A binder for this site on a helix-turn-helix transcriptional regulator faces two kinds of chemistry at once. One part of the surface is a helical strip of aromatic and aliphatic side chains, which favors burial away from water. Next to it lies a cluster of carboxylates, which are costly to bury without polar partners. The binder considered here is a helical miniprotein of 92 residues. All structures and effects are computed, and none has been confirmed by experiment.

Target sequence: MLDFWLNVKERLDDNDISQKELAAAINESYNTLQSWITKDRLPNAEQAVNIARVLKTSVEYLVTKKDLNFKKDNSRTIALLEQAIESLR

Starting binder: SSEELAGMGPEELEAYLEARRQRQDRILKQLLGQIVELAKRNGMSYSALPAFLERFVSKAKDPDIRRRFKKMADEFVAEVRRRKEARKAANQ

Predicted starting complex, target first:
């Protein structure tokens, strides 16, 4: 199974959203969503964006190994927080 | 200062150290809130949160500060898990 669908299922669980609710929220039938998952088919860009919005996350987070891309996108903020912690006396 | 500390009696020193710990804890709680908001804003899964928080905990150089920060982070993770389990129980 693609990491995308594993991450989608995890975010559904995090947000207490069923697959039926996800399908409805993205204007797809439940059977269509189940077909994507069963056939291990990656959604198109528009579908992926809609899924990510419902799950309150990003397409990048759903597709990738989360820690690597998260760090890249937020490196300055992370560095400032780390520096504040390191300097605490 | 080390000179100021050397001039303190036992009760005065204890009060100073306690005030310093309280200031540190206030700052750590504020930083934890900012770290959590960053994770939330970026849609991080709950399963990734412990490792992410540990990254920041490990940056505290003083072992006592690091220990207290770890406790704060662990308590937050436990609360997130409790709220998630309570929601699932209510929906069953």

## Design 1: positions 20, 52 and 59

The binder mutations are arginine 20 to leucine, phenylalanine 52 to tryptophan and lysine 59 to tyrosine. On the target, Arg20 grazes Arg89, Phe52 rests on Phe70, and Lys59 lies across Glu82, Ile85 and Glu86. The prediction is a much worse binder. Trp52 additionally reaches the target's Ile78, but Tyr59 leaves Glu86, Leu20 finds no steady partner, and the binder's Arg23 and Gln24 release the end of the target chain. Removing a positive charge beside glutamates may contribute.

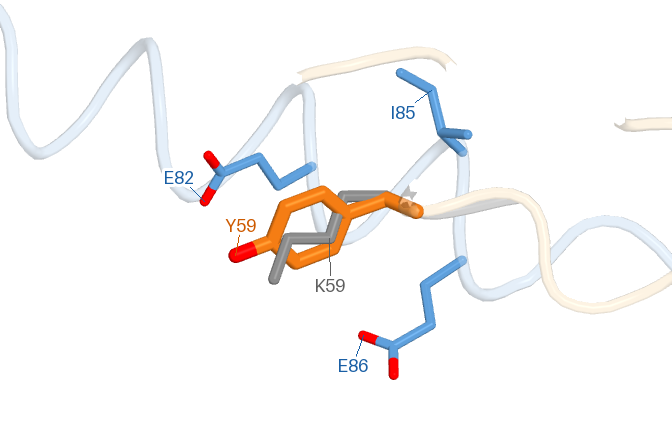
Lysine 59 to tyrosine near the target's Glu82, Ile85 and Glu86, with the old side chain gray, the new one orange and target residues blue. Each close-up shows one of several predicted models, with close polar atoms joined by dashes; only those that persist from model to model count as bonds in the text.

## Design 2: positions 44, 47 and 60

This design mutates methionine 44 to phenylalanine, serine 47 to valine and alanine 60 to proline. Met44 touches the target's Tyr61 and Phe70 and bonds through its backbone to Arg11; Ser47 hydrogen-bonds to Glu10, and Ala60 brushes Ile85. The variant is dropped, being predicted to bind far worse. Pro60 meets the target's Ile85, but Phe44 retains only Phe70, and Val47 has no hydroxyl for Glu10. The binder's Gly43 and Tyr46 also lose backbone hydrogen bonds, suggesting a displaced loop.

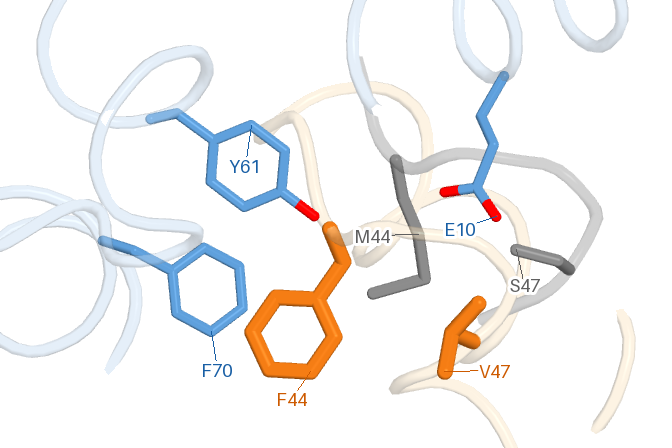
Methionine 44 to phenylalanine and serine 47 to valine, with the target's Glu10, Tyr61 and Phe70.

## Design 3: positions 15, 55 and 77

The mutations are alanine 15 to glutamate, arginine 55 to proline and valine 77 to isoleucine. Only Arg55 contacts the target, pairing with Glu82 while sitting near the like charge of Lys71. The computed result for binding is a gain over the running best, and all three mutations are carried forward.

None of the new residues touches the target steadily. The binder's Arg87 gains salt bridges to the target's Asp13 and Asp16, while its Lys88 and Asn91 lose their bonds there. Arg87 gains the same bridges in design 2, so they are unlikely to be the whole explanation. Relief of repulsion from Lys71 is plausible, though untested alone.

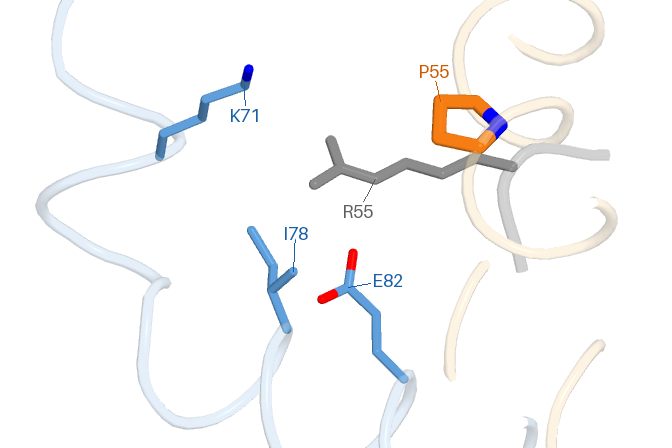
Arginine 55 to proline, with the target's Lys71, Ile78 and Glu82.

## Design 4: positions 20 and 42

Here the mutations are arginine 20 to tyrosine and asparagine 42 to methionine. Arg20 only skims the target's Arg89, while Asn42 touches Phe70 and hydrogen-bonds to Asn74. The pair is likely an improvement in modelled binding, and becomes part of the running best.

Tyr20 hydrogen-bonds to the backbone of the target's Arg89, and Met42 spreads over Tyr61, Lys66, Asp67 and Phe70. The binder's Arg41 takes over the bond to Asn74 and also leans on Phe70. A flexible nonpolar chain probably suits these aromatic rings, although either mutation could account for the gain.

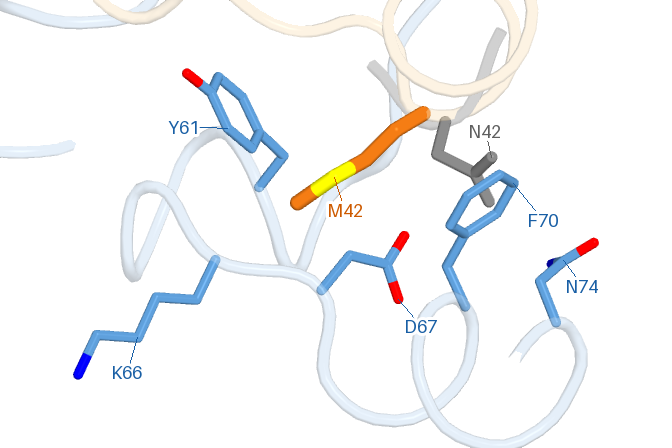
Asparagine 42 to methionine among the target's Tyr61, Lys66, Asp67, Phe70 and Asn74.

## Design 5: positions 24 and 31

This design mutates glutamine 24 and leucine 31, both to phenylalanine. Gln24 bonds to the backbone of the target's Arg89, and Leu31 sits against Ala84 and Ile85. The variant's predicted grip is far looser than before, and no reliable complex emerges. Phenylalanine cannot replace the glutamine's hydrogen bond, and a ring at 31 may crowd the target helix.

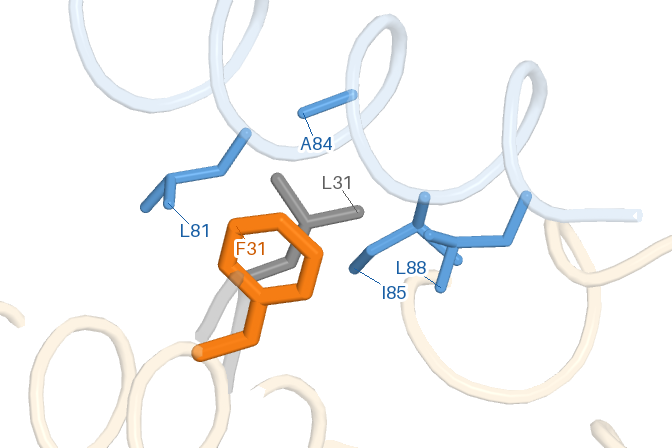
Leucine 31 to phenylalanine, with the target's Leu81, Ala84, Ile85 and Leu88.

## Design 6: positions 20, 28 and 38

The binder is altered by tyrosine 20 to tryptophan, leucine 28 to tyrosine and leucine 38 to tyrosine. On the target, Tyr20 bonds to Arg89, Leu28 meets Leu88, and Leu38 nestles among Phe70, Asn74 and Thr77. The modelled grip is greatly loosened, and the binder's placement becomes uncertain. Every replacement is larger, so crowding is a reasonable guess.

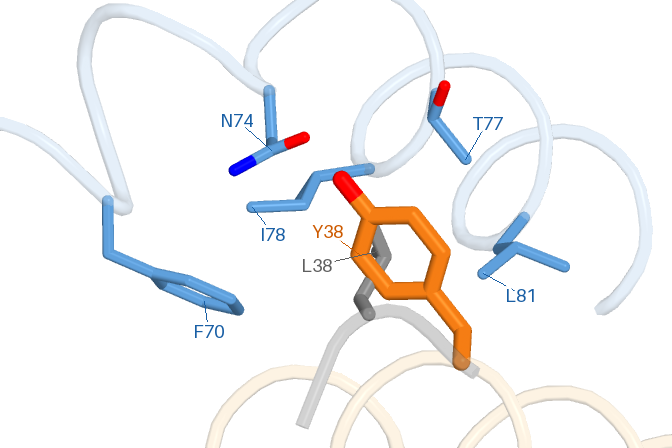
Leucine 38 to tyrosine, with the target's Phe70, Asn74, Thr77, Ile78 and Leu81.

## Design 7: positions 45 and 59

The mutations are serine 45 to tyrosine and lysine 59 to tryptophan. Ser45 hydrogen-bonds to the target's Glu10 and, through its backbone, to Tyr61; Lys59 lies on Glu82 and Ile85. A much worse binder is predicted, with no trustworthy pose. The loop may lack room for a ring, and position 59 again loses its charge beside a glutamate.

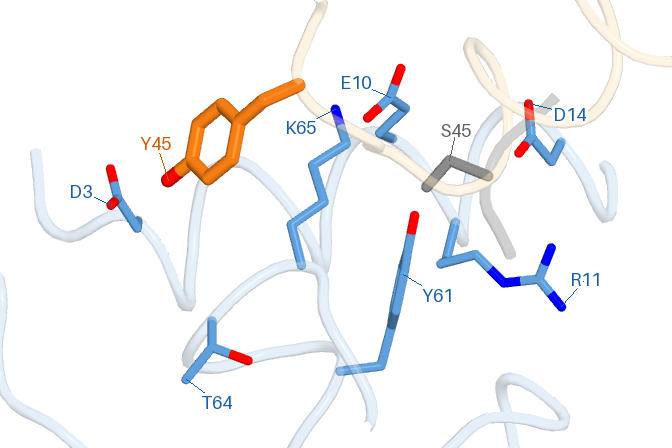
Serine 45 to tyrosine, laid onto the earlier pose, near the target's Glu10, Arg11, Asp14 and Tyr61.

## Design 8: positions 42, 43 and 56

This design mutates methionine 42 to alanine, glycine 43 to arginine and phenylalanine 56 to tryptophan. Met42 covers the target's Tyr61, Lys66, Asp67 and Phe70, the Gly43 backbone bonds to Arg11 and Thr57, and Phe56 contacts Ile78, Glu82 and Ile85. The variant is set aside, as its computed binding is far weaker.

Arg43 keeps the backbone bonds and packs against the target's Thr57 and Ser58, and Trp56 adds Leu81. Ala42, however, reaches only Phe70, and the binder's Tyr20 loses its hydrogen bond. The added contacts apparently do not compensate.

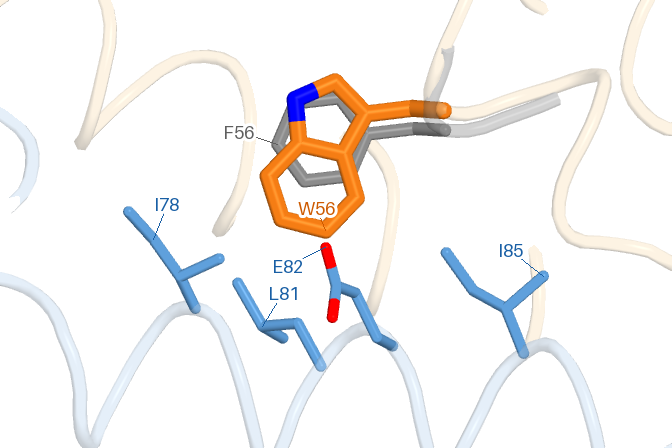
Phenylalanine 56 to tryptophan against the target's Ile78, Leu81, Glu82 and Ile85.

## Design 9: positions 84 and 87

The mutations are lysine 84 to arginine and arginine 87 to lysine. Lys84 forms salt bridges with the target's Asp13 and Asp14, and Arg87 bonds to the Asp14 backbone. Binding is modelled as a large loss relative to the running best. Arg84 pairs only with the target's Asp13, and Lys87 with Asp13 and Asp16, so neither holds Asp14. Net charge is unchanged, which suggests that the placement of each charge matters.

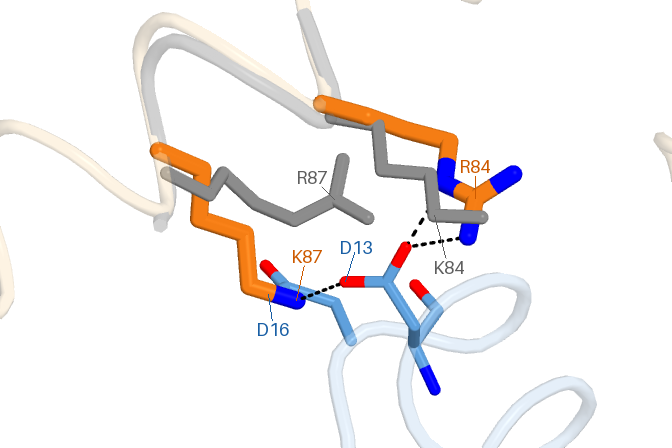
Lysine 84 to arginine and arginine 87 to lysine, with the old binder laid onto the new pose beside the target's Asp13 and Asp16.

## Design 10: positions 38, 42 and 88

This design mutates leucine 38 to phenylalanine, methionine 42 to glutamine and lysine 88 to glutamate. Leu38 and Met42 both rest on the target's Phe70, and Lys88 pairs with Asp13. The combination is likely a severe setback in the model, which cannot place the binder with confidence. Glu88 would face a like charge, while the other mutations could disturb packing around Phe70.

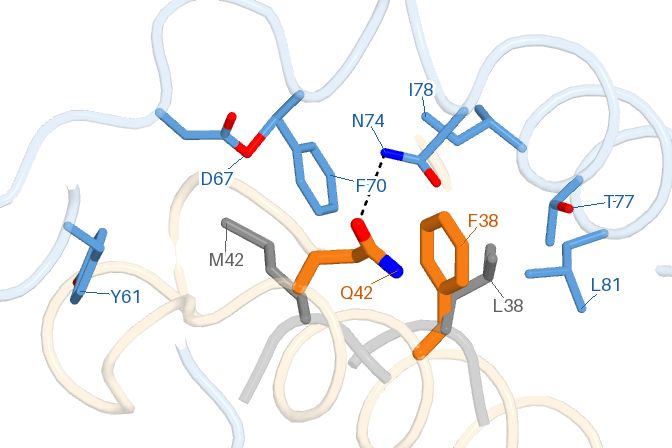
Methionine 42 to glutamine and leucine 38 to phenylalanine, near the target's Tyr61, Phe70, Asn74 and Thr77.

## Design 11: positions 46 and 88

The mutations are tyrosine 46 to glutamine and lysine 88 to tyrosine. Tyr46 lies against the target's Asp14 and bonds to it through the backbone, while Lys88 bridges to Asp13. The expected grip is much looser than before, and no dependable pose is found. Losing both a ring and a positive charge may leave these aspartates poorly matched.

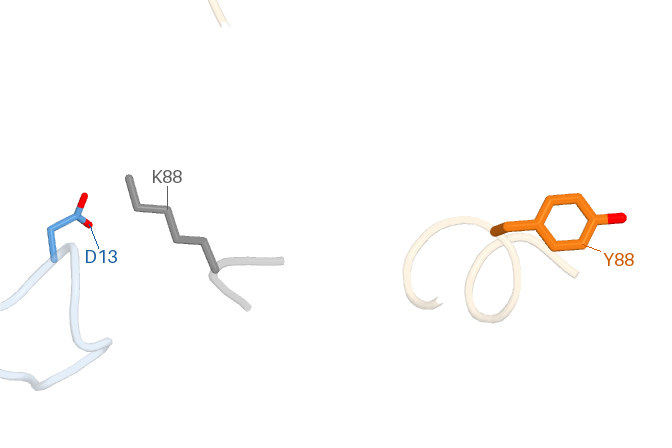
Lysine 88 to tyrosine, laid onto the earlier pose, beside the target's Asp13.

## Design 12: positions 38, 48 and 59

The binder is altered by leucine 38 to phenylalanine, alanine 48 to glutamine and lysine 59 to arginine. On the target, Leu38 contacts Phe70, Asn74 and Thr77, Ala48 grazes Tyr61 and Lys65, and Lys59 touches Glu82 and Ile85. Its predicted grip is sharply loosened, with no credible complex. As in designs 6 and 10, a ring at 38 may not fit. Arg59 keeps its charge, so charge loss cannot explain every setback involving that position.

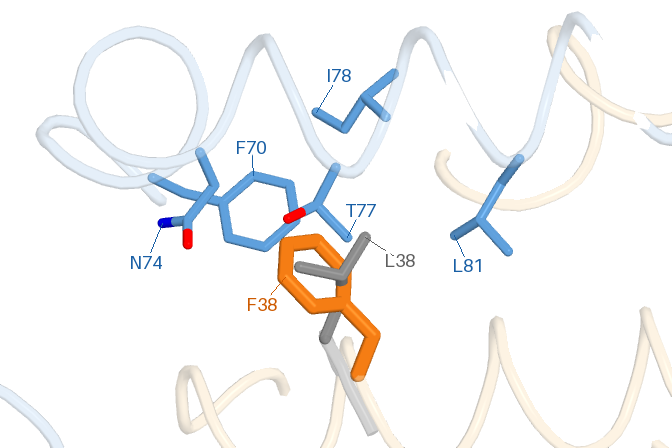
Leucine 38 to phenylalanine, with the target's Phe70, Asn74, Thr77, Ile78 and Leu81.

## Design 13: positions 20 and 38

The mutations are tyrosine 20 to phenylalanine and leucine 38 to valine. Tyr20 bonds to the backbone of the target's Arg89, and Leu38 occupies the patch around Phe70. The prediction is a far worse binder. Phe20 touches the target's Arg89 without a hydroxyl to bond to it. Val38 contacts Asn74 and Ile78 but leaves Phe70 and Thr77, and the binder's Met42 slips off Tyr61 and Lys66. Position 38 may therefore need leucine's length as well as its modest bulk.

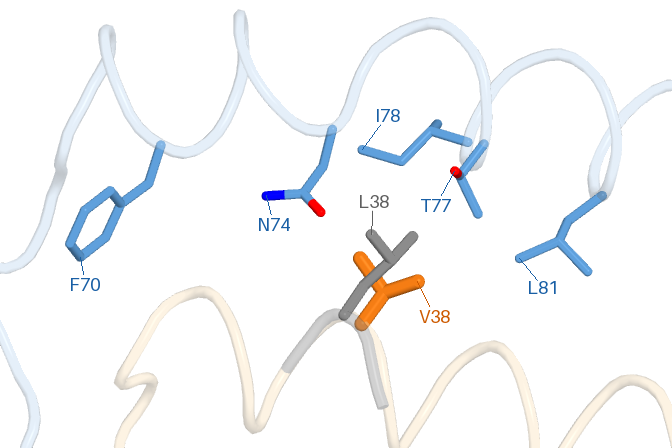
Leucine 38 to valine, with the target's Phe70, Asn74, Thr77, Ile78 and Leu81.

## Design 14: positions 31, 42 and 84

This design mutates leucine 31 to methionine, methionine 42 to glutamate and lysine 84 to tyrosine. On the target, Leu31 meets Ala84 and Ile85, Met42 spans Tyr61, Lys66, Asp67 and Phe70, and Lys84 pairs with Asp13 and Asp14. The variant is dropped, with far weaker predicted binding and an unresolved pose. Glu42 would put a carboxylate near the target's Asp67 and aromatic rings, and Tyr84 cannot form salt bridges; either could be costly.

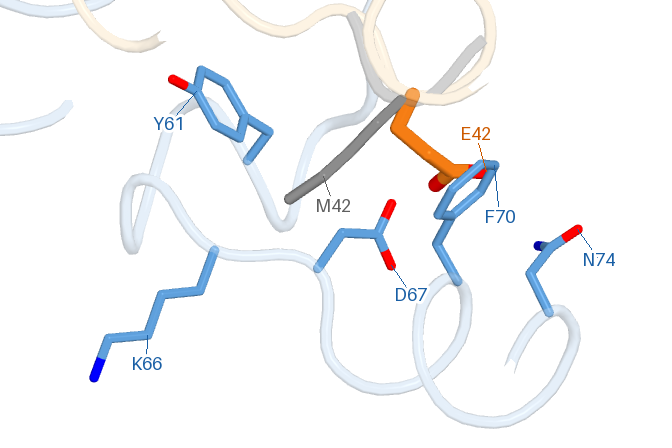
Methionine 42 to glutamate, laid onto the earlier pose, among the target's Tyr61, Lys66, Asp67, Phe70 and Asn74.

## Design 15: positions 42, 44 and 46

The mutations are methionine 42 to glutamine, methionine 44 to leucine and tyrosine 46 to aspartate. Met42 covers the target's Tyr61 and Phe70 patch, Met44 engages Arg11 and Tyr61, and Tyr46 holds Asp14. Computed binding shows a loss relative to the running best, though a milder one than the earlier losses.

Leu44 preserves the methionine's contacts, and Asp46 keeps the backbone bond but brings a like charge close to the target's Asp14. Gln42 touches only Phe70 and Asn74, both of which the binder's Arg41 releases. Repulsion and reduced packing are plausible causes.

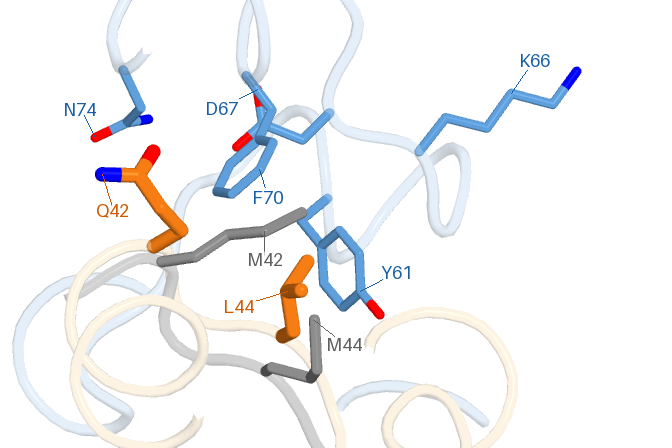
Methionine 42 to glutamine and methionine 44 to leucine, with the target's Tyr61, Lys66, Asp67, Phe70 and Asn74.

## Design 16: positions 45 and 84

This design mutates serine 45 to glycine and lysine 84 to glutamate. Ser45 bonds to the target's Glu10 and Tyr61, and Lys84 to Asp13 and Asp14. The pair is likely a major setback for predicted binding. Neither new residue contacts the target steadily, and the binder's Met42 leaves Tyr61 and Lys66. Lost hydrogen bonding and a reversed charge probably loosen the hold on the acidic cluster.

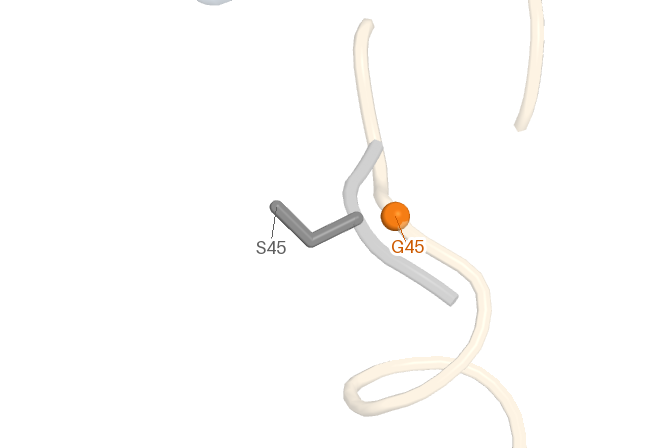
Serine 45 to glycine, with the old binder laid onto the new pose and no target residue close enough to be drawn.

## What the target asks of a binder

The best overall is design 4, which has a confidently predicted interface. It carries alanine 15 to glutamate, arginine 20 to tyrosine, asparagine 42 to methionine, arginine 55 to proline and valine 77 to isoleucine.

Final binder: SSEELAGMGPEELEEYLEAYRQRQDRILKQLLGQIVELAKRMGMSYSALPAFLEPFVSKAKDPDIRRRFKKMADEFIAEVRRRKEARKAANQ

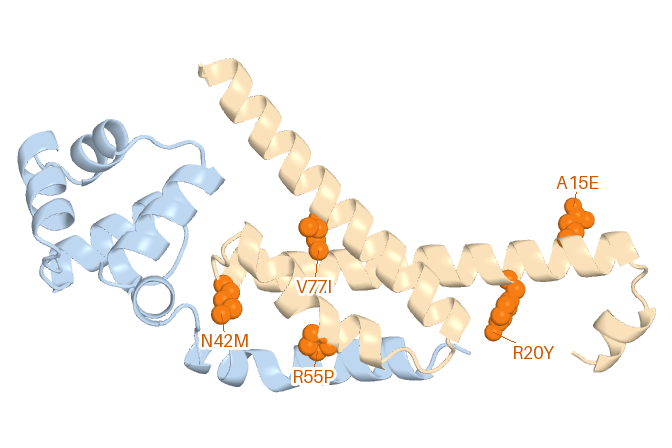
The whole final complex, with the target pale blue, the binder pale orange and side chains that differ from the start as orange spheres.

Because no mutation is tested alone, preferences at single positions remain inferences. Along the target's nonpolar strip, the predictions favor leucine at binder positions 28, 31 and 38, with Phe56 and Lys59 against Glu82 and Ile85. They favor a long, flexible nonpolar residue, Met42, over the target's Tyr61 and Phe70, and hydrogen-bonding side chains, Tyr20 and Gln24, at the backbone of its Arg89.

At the acidic cluster, they favor preserving the backbone bonds of binder residues 43 to 46 and the small hydroxyl side chains of Ser45 and Ser47 beside the target's Glu10. The binder's Lys84, Arg87 and Lys88 are best kept as they are, facing Asp13 and Asp14. The predictions argue against aromatic rings in place of the interface leucines, shorter or polar residues at 42, and acidic side chains facing the target's aspartates.